The target is a helix-turn-helix transcriptional regulator from Actinomycetes.

Target sequence: MVRQALELIEDRPAHPWTIAELAAAVAVSARTLQDRFAHALGLPPMTYLRNVRLDRIHAELLDGDPAEITVGVAAARWGFLHPGRFAAAYQQRFGRPPSATLRASPFGN

Starting antibody Fv, numbered sequentially along each chain: VH: QVQLVESGPALVKPTQTLTLTCSFSGFSLSDDDMQVSWIRQPPGKALEWLALIIEEDIEFYSSSLKTRLTISKDTSKSQVVLTMTNMDPVDTATYYCARSDASNPELRFTAYLWGRGTLVTVSS VL: QPVLTQPPSASGTPGQRVTISCSGSSSNFAGMTVSWYQQVPGTAPKLLIYGNSNRPSGVPDRFSGSKSATSASLAISGLQSEDEADYYCAAADITALFRQVFGGGTKLTVL

Structure prediction before any mutation:
Amino acid sequence: MVRQALELIEDRPAHPWTIAELAAAVAVSARTLQDRFAHALGLPPMTYLRNVRLDRIHAELLDGDPAEITVGVAAARWGFLHPGRFAAAYQQRFGRPPSATLRASPFGN
Amino acid sequence: QVQLVESGPALVKPTQTLTLTCSFSGFSLSDDDMQVSWIRQPPGKALEWLALIIEEDIEFYSSSLKTRLTISKDTSKSQVVLTMTNMDPVDTATYYCARSDASNPELRFTAYLWGRGTLVTVSS
Amino acid sequence: QPVLTQPPSASGTPGQRVTISCSGSSSNFAGMTVSWYQQVPGTAPKLLIYGNSNRPSGVPDRFSGSKSATSASLAISGLQSEDEADYYCAAADITALFRQVFGGGTKLTVL
């Protein structure tokens, strides 16, 4: 069931997953999914989802044209609803703000 | 007593497929806490992580070698198998299997029990 | 791919304290868990430190580990001639493409 939850997250990272919806999709309780996922991977399922989303945005910004995308639009596309929390989480994971990543792209400045 | 032993060919020709087997005693592969990894070391060089298999047969691979690697469990034989395609002389190394233990969160993904290693030479 | 950087060599005299550093190129290094391995030439690696600072049973307390947001350190106090070995840090990044990496290793010479 952990394998199936991983696949759902990887296939549809922008979908507004809740723990209840993920657990239902793999036919277990939310508690069971949380316990088994943390046992296998060392982090909660919703934290894993957030990390997948951050990695997808990071990849998009690395190759993004600043004339064609904004950080806010990219974040919303990948399911981040709170721009300030997104920017903080991004900086914690990648060591710089998302705008700096976009400026450094081959298309950037 | 828990032991891991690697086995496979000592010599492989370029382009051939390498198959390595990690055999276990003193524990079961059906244990959800068991995590098995493969690591290699070219002579005189650094350790390089290759692959990991955990519960539910979830597999992870080195990104640079992902297209050449397959890891699997055979619970009926208490074995983990690594297959590496298209071998090249630069793949000459000692290959280790190692055990992690997810039951202790601090030991998850940590290679705390190692096999003795098996040297694989790739030469024509 | 994450890279863990170690100095290629270190040295000390018996009784001294030696520190071996491990720094990560990944911005997520703060969230990673670091382990340390000792390898005597011709033998398999042996786990010295896990979970950043914990010692397995049988590892002397003169080996200690620490970690910050940007680096990790292995300290060896009361250096002994038997401590001459290669030392590797390792870390894991839990993402969609889980990756475990080893540092390049540090050859410790006891003078």

All structures and binding changes here are computed predictions, and none has been confirmed by experiment.

The first mutant combines VL Asn28Ile and Ala96Asn. Asn28 packs against the target's Arg93 and shares a backbone hydrogen bond with it, while Ala96 touches Glu10 and Val52. The pair is predicted to be neutral, so the starting design remains the parent. Ile28 keeps only the packing, Asn96 has no lasting contact, and VL Asp93 loses its salt bridge to Arg93. New packing of VL Phe98 against Leu41 and Tyr48 may compensate.

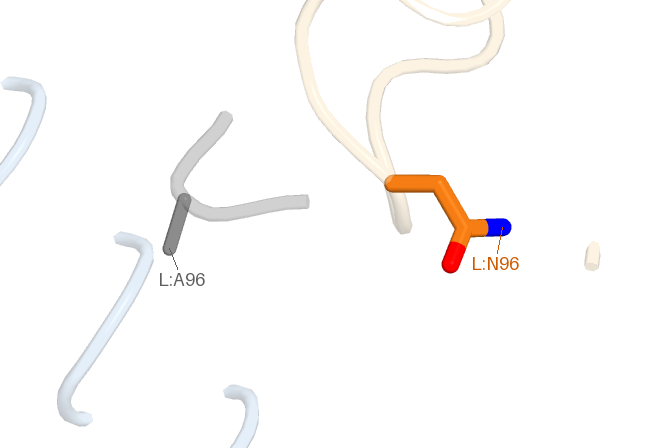
VL Ala96Asn, with the old binder overlaid on the new pose and no target residue near enough to draw; close-ups show old side chains in gray, new ones in orange and target residues in blue. Only one of the repeated predictions is pictured each time, with dashes for its possible hydrogen bonds; the text follows the consensus of the predictions, so the two can differ.

VH Glu55Asp and Ile58Val each shorten a CDR-H2 side chain. Glu55 forms a salt bridge with the target's Arg36, hydrogen-bonds to His39 and touches Ala40, while Ile58 rests on Val2, Arg3 and Leu6. Computed binding goes down. Asp55 only grazes His39 and Ala40, Val58 loses Val2, and VH Glu56 drops its hydrogen bond to the Arg3 backbone. Either residue may lack the necessary reach.

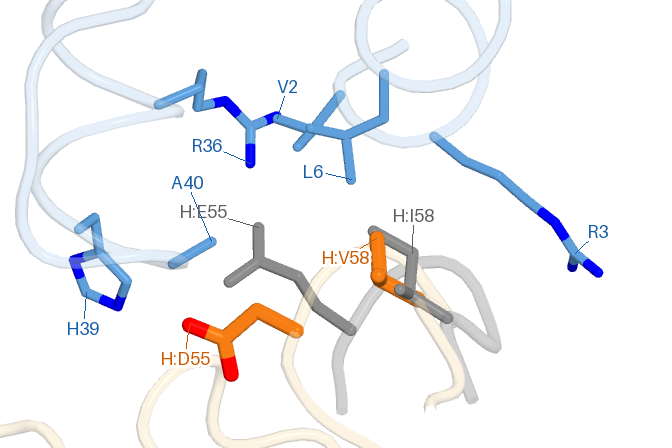
VH Glu55Asp and Ile58Val with target Val2, Arg3, Leu6, Arg36, His39 and Ala40.

VH Ile58Ala comes paired with VL Asn28His, altering the contacts with the target's N-terminus and with Arg93. The result is a large predicted loss. No reliable pose emerges. Removing most of Ile58's hydrophobic surface is a plausible cause, though His28 could contribute.

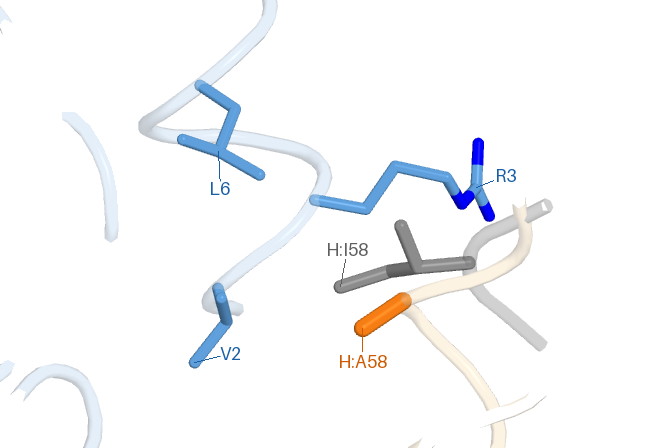
VH Ile58Ala with target Val2, Arg3 and Leu6.

Another mutant joins VH Glu55Asp, at the Arg36 salt bridge, to VL Asn28Ser, beside target Arg93. The combination is expected to hurt. Ser28 trades Arg93 for Phe94, and VH Asp32 picks up His39. Asp55 keeps His39 and Ala40 but again misses Arg36, and VH Glu56 again loses its bond to Arg3. The right charge may not be enough on a shorter side chain.

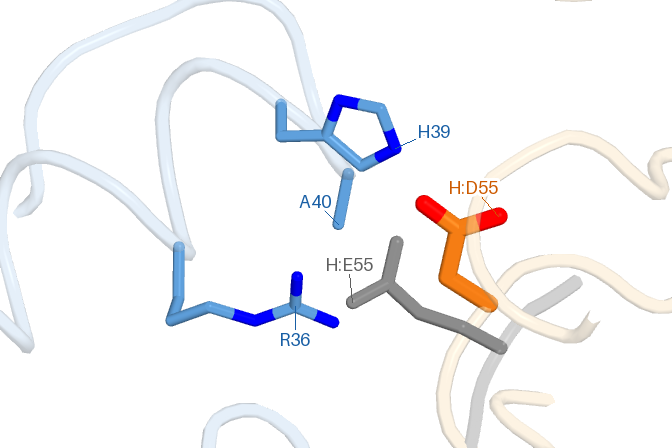
VH Glu55Asp with target Arg36, His39 and Ala40.

VH Ile58Asp and Arg108Leu change two loops together. Ile58 covers the N-terminal patch, while Arg108, in CDR-H3, hydrogen-bonds to the backbone of target His39 and lies against Leu41 and Gly42. This is predicted to be strongly deleterious, and the complex cannot be modelled with confidence. A carboxylate probably suits Val2 and Leu6 poorly, and a leucine side chain cannot hydrogen-bond.

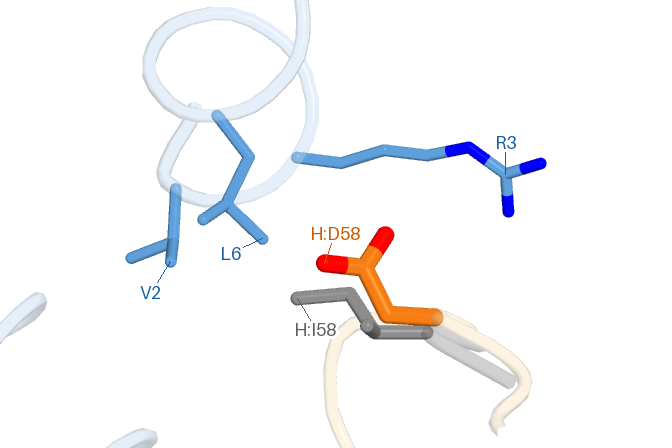
VH Ile58Asp, overlaid on the parent's pose, with target Val2, Arg3 and Leu6.

VH Arg108His is tested with VL Ala30Asn. Arg108 binds the target's His39 backbone, whereas Ala30 has no regular partner. Computed binding goes up, and this mutant becomes the parent. His108 keeps the hydrogen bond and the Gly42 contact but leaves Leu41, and Asn30 brushes Gln92. A compact polar ring seems sufficient at 108, although the gain cannot be assigned to either substitution.

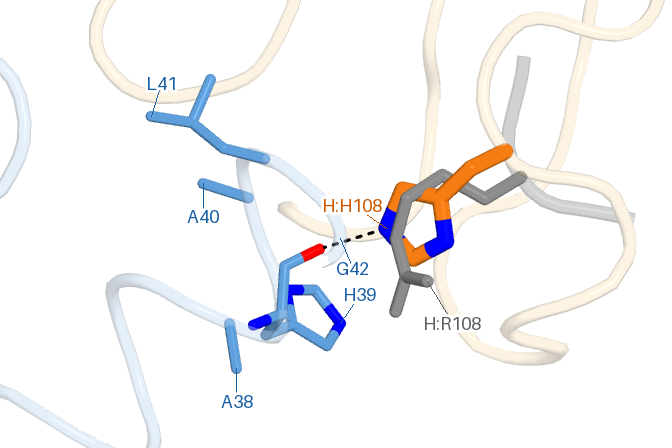
VH Arg108His with the target segment from Ala38 to Gly42.

VH Ile54Thr and Ile58Thr replace the residues that pack against target Ala40 and the N-terminus, respectively. The pair is expected to hurt badly. There is no dependable pose to inspect. Threonine is branched like isoleucine but smaller and more polar, so one or both sites probably need more nonpolar surface.

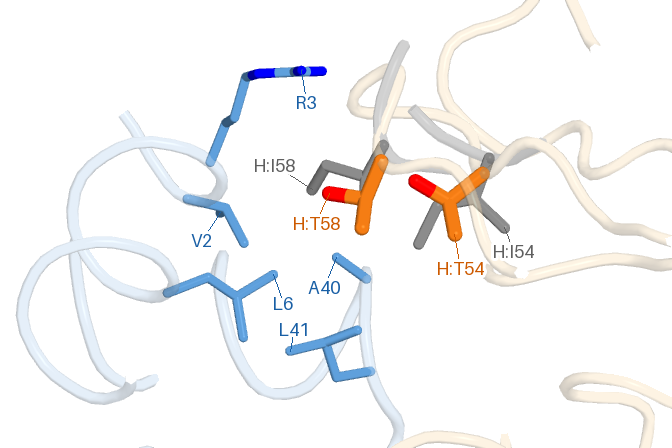
VH Ile54Thr and Ile58Thr, overlaid on the parent's pose, with target Val2, Arg3, Leu6, Ala40 and Leu41.

VH Glu55Ile, on its own, changes the residue that engages target Arg36, His39 and Ala40. It is predicted to be deleterious. Ile55 retains only Ala40, and nearby VH contacts go too: Asp32 with Arg36, Asp33 with His39, and Ile54 with Ala40. Glu55 appears to hold together a network that a hydrocarbon side chain cannot sustain.

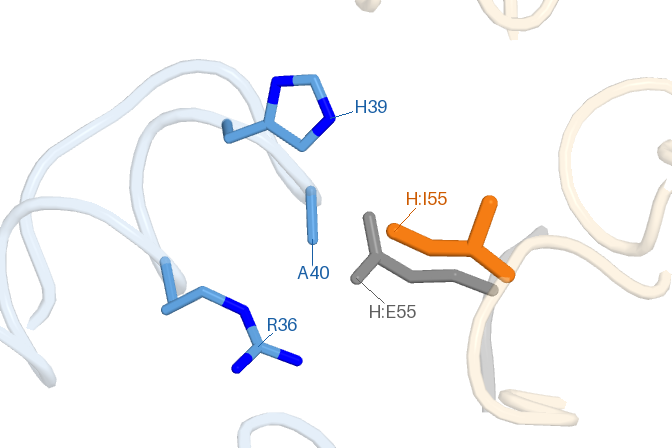
VH Glu55Ile with target Arg36, His39 and Ala40.

In CDR-L3, VL Ile94Glu replaces a residue in light contact with target Leu41, Leu43 and Tyr48. Computed binding falls. Glu94 leaves that group and merely skims Arg93, while VL Phe98 gains contact with Leu41 and Tyr48. The hydrophobic patch is probably a poor home for a charge.

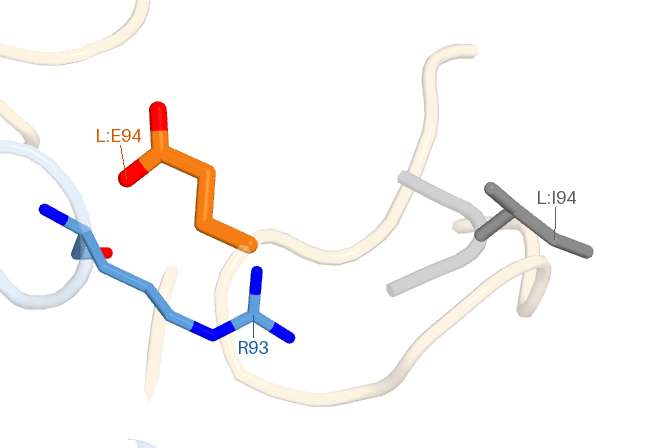
VL Ile94Glu with target Arg93, the old binder overlaid on the new pose.

VH Pro105Arg alters a CDR-H3 residue with no consistent target contact. The outcome is a predicted loss. Arg105 scarcely reaches Gly42, and VL Thr95 gives up a hydrogen bond to Arg93 while gaining contact with target Asp55. These shifts offer no clear explanation, but proline may help shape the loop.

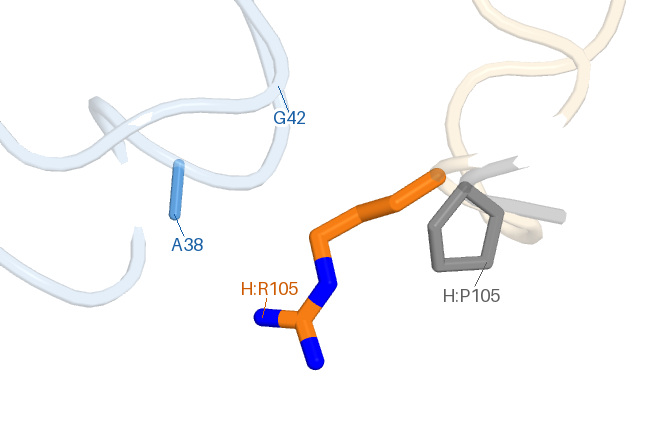
VH Pro105Arg with target Ala38 and Gly42.

VL Gly31Ala and Phe98His involve two residues that make no stable contact with the target in the parent. Together they are predicted to be beneficial, and both are carried forward. Ala31 packs against Arg93 and forms a backbone hydrogen bond with it, while VL Asn30 now bonds to the Arg93 backbone and touches Phe94. VL Thr95 exchanges its Arg93 bond for packing on Val52. Alanine may steady CDR-L1, but His98, though still without a steady contact, could help indirectly.

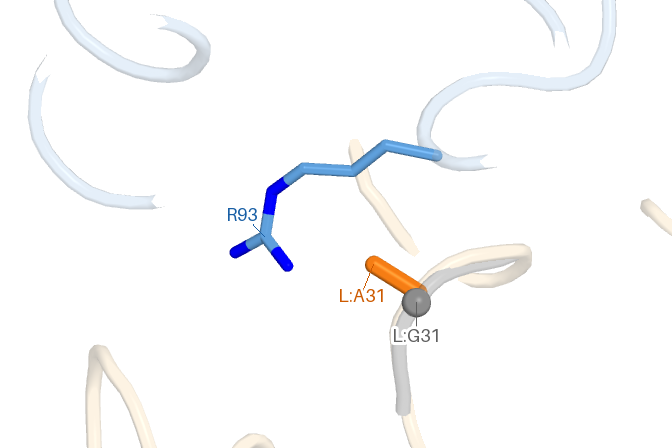
VL Gly31Ala with target Arg93, the old binder overlaid on the new pose.

VL Ile94Pro returns to a residue that now packs against target Leu43. The substitution is expected to help, and the mutant takes over as parent. Pro94 touches the same leucine, so the contacts do not explain the gain. Unlike glutamate, proline keeps the site nonpolar, and it may also hold CDR-L3 in a suitable shape.

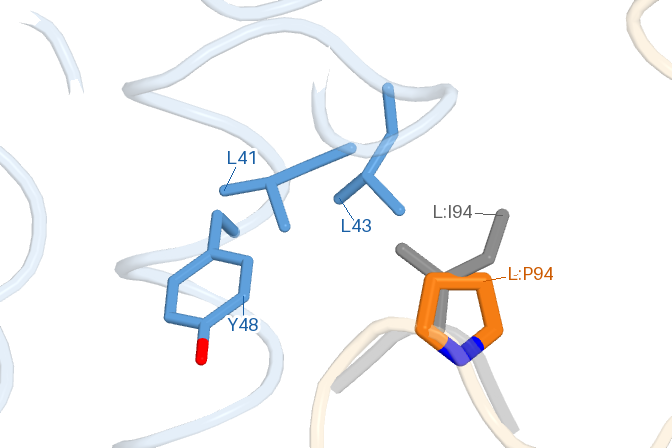
VL Ile94Pro with target Leu41, Leu43 and Tyr48.

VL Asp93Gly removes a side chain that forms a salt bridge with target Arg93 but also sits near the like-charged target Asp55. Computed binding goes down. Gly93 makes no persistent contact, and VL Thr95 loses a hydrogen bond to Asn51. The salt bridge may be worth more than the repulsion costs, and glycine may also loosen the loop.

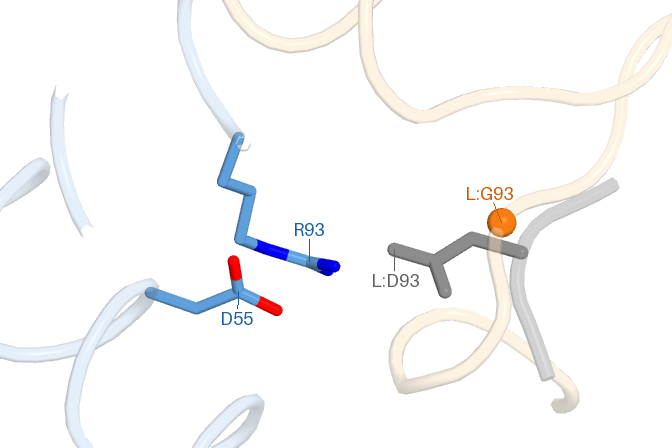
VL Asp93Gly with target Asp55 and Arg93.

VL Ser27Gly takes away a hydroxyl from a residue that hydrogen-bonds to target His58. It is predicted to be neutral, and the parent stays. Gly27 has only a faint contact with Phe94, which suggests that the His58 bond contributes little.

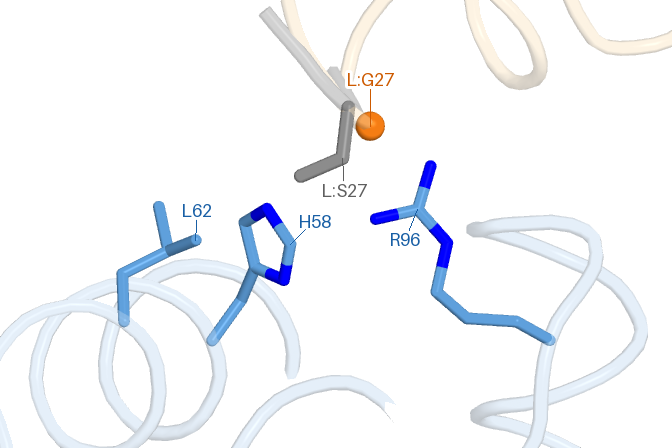
VL Ser27Gly with target His58, Leu62 and Arg96.

VH Glu55Trp is combined with VH Ile58Asp. In this parent, Glu55 binds target Arg36, His39 and the Ala40 backbone, and Ile58 packs against Val2 and Arg3. Computed binding drops sharply, with no trustworthy pose. Tryptophan cannot supply the salt bridge and aspartate offers little nonpolar packing, so either could be responsible.

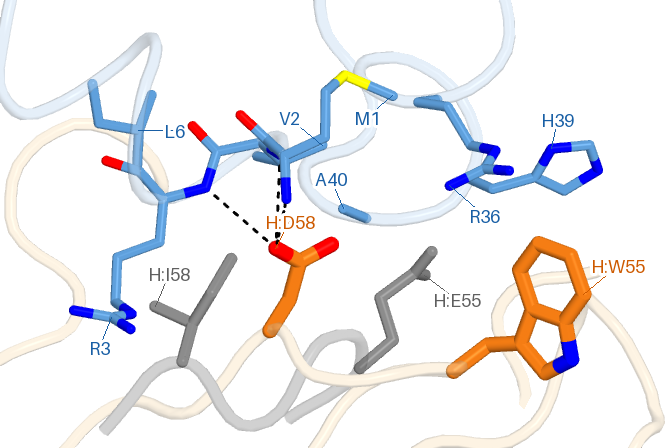
VH Glu55Trp and Ile58Asp with target Met1, Val2, Arg3, Leu6, Arg36, His39 and Ala40.

VH Glu56Leu accompanies VL Ser27His. Glu56 hydrogen-bonds to the backbone of target Met1, Val2 and Arg3, and Ser27 to His58. This is a large predicted loss, and the binder's placement is uncertain. Glu56 probably caps the start of the target's first helix, which leucine cannot do. Still, tolerance of glycine at 27 does not mean that a bulkier histidine fits.

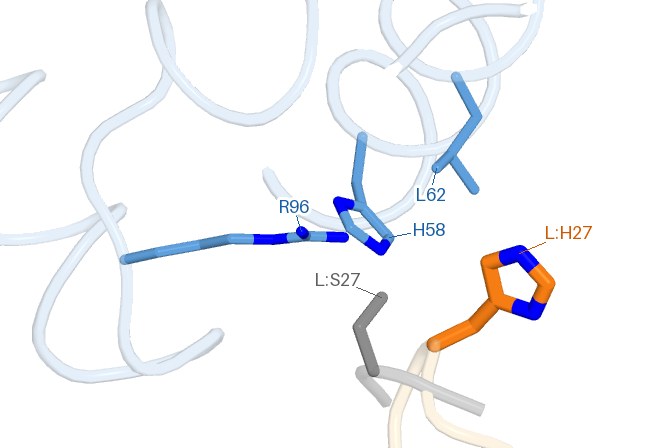
VL Ser27His with target His58, Leu62 and Arg96.

VH Asp33Glu and Phe109Ala change a hydrogen-bond partner of target His39 and a ring that rests on Leu41. The mutant is predicted to be strongly deleterious. Neither new residue holds a contact. VH Asp32 loses its Arg36 salt bridge and packs against His39 instead, and VL Thr95 leaves Val52. Uncovering Leu41 and disturbing the polar network could both matter.

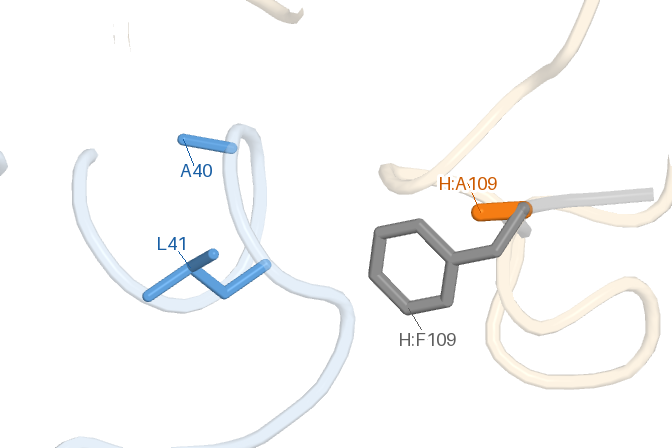
VH Phe109Ala with target Ala40 and Leu41.

The best design carries VH Arg108His and VL Ala30Asn, Gly31Ala, Ile94Pro and Phe98His. Its interface is modelled with confidence, and it shows a large predicted gain over the start.

Final sequence: VH: QVQLVESGPALVKPTQTLTLTCSFSGFSLSDDDMQVSWIRQPPGKALEWLALIIEEDIEFYSSSLKTRLTISKDTSKSQVVLTMTNMDPVDTATYYCARSDASNPELHFTAYLWGRGTLVTVSS VL: QPVLTQPPSASGTPGQRVTISCSGSSSNFNAMTVSWYQQVPGTAPKLLIYGNSNRPSGVPDRFSGSKSATSASLAISGLQSEDEADYYCAAADPTALHRQVFGGGTKLTVL

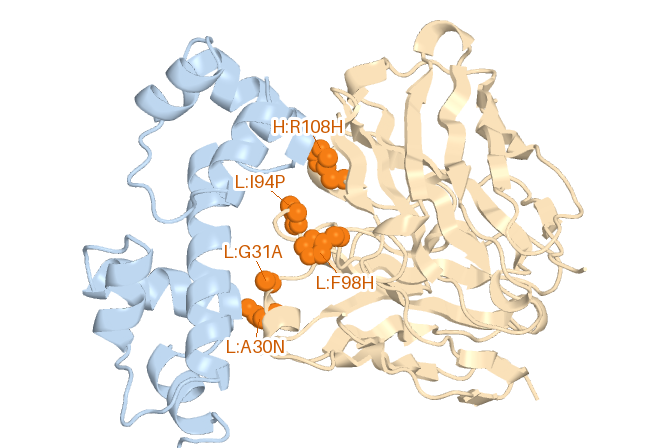
The final complex, with the target pale blue, the binder pale orange and the side chains that differ from the start as orange spheres.

Against this target, the predictions favor an acidic VH cluster facing Arg36 and His39: Asp32, Asp33 and especially the full-length glutamate at 55. At the target's N-terminus they favor VH Glu56 for backbone hydrogen bonds and Ile58 for packing. Along Ala40 to Gly42, they favor hydrophobic VH Ile54 and Phe109 beside a hydrogen-bonding histidine at 108. Apart from Glu55, these VH preferences rest on paired substitutions or modelled contacts alone.

In VL, the predictions favor Asp93 opposite target Arg93, Asn30 and Ala31 against that arginine's backbone, and proline at 94 beside Leu43, with Thr95 lying against Tyr48, Asn51 and Val52. Ser27 appears dispensable. The changes they disfavor are shortening or neutralizing VH Glu55, making VH Ile58 smaller or polar, replacing VH Pro105 with arginine, removing the VL Asp93 side chain, and putting an acid at VL position 94.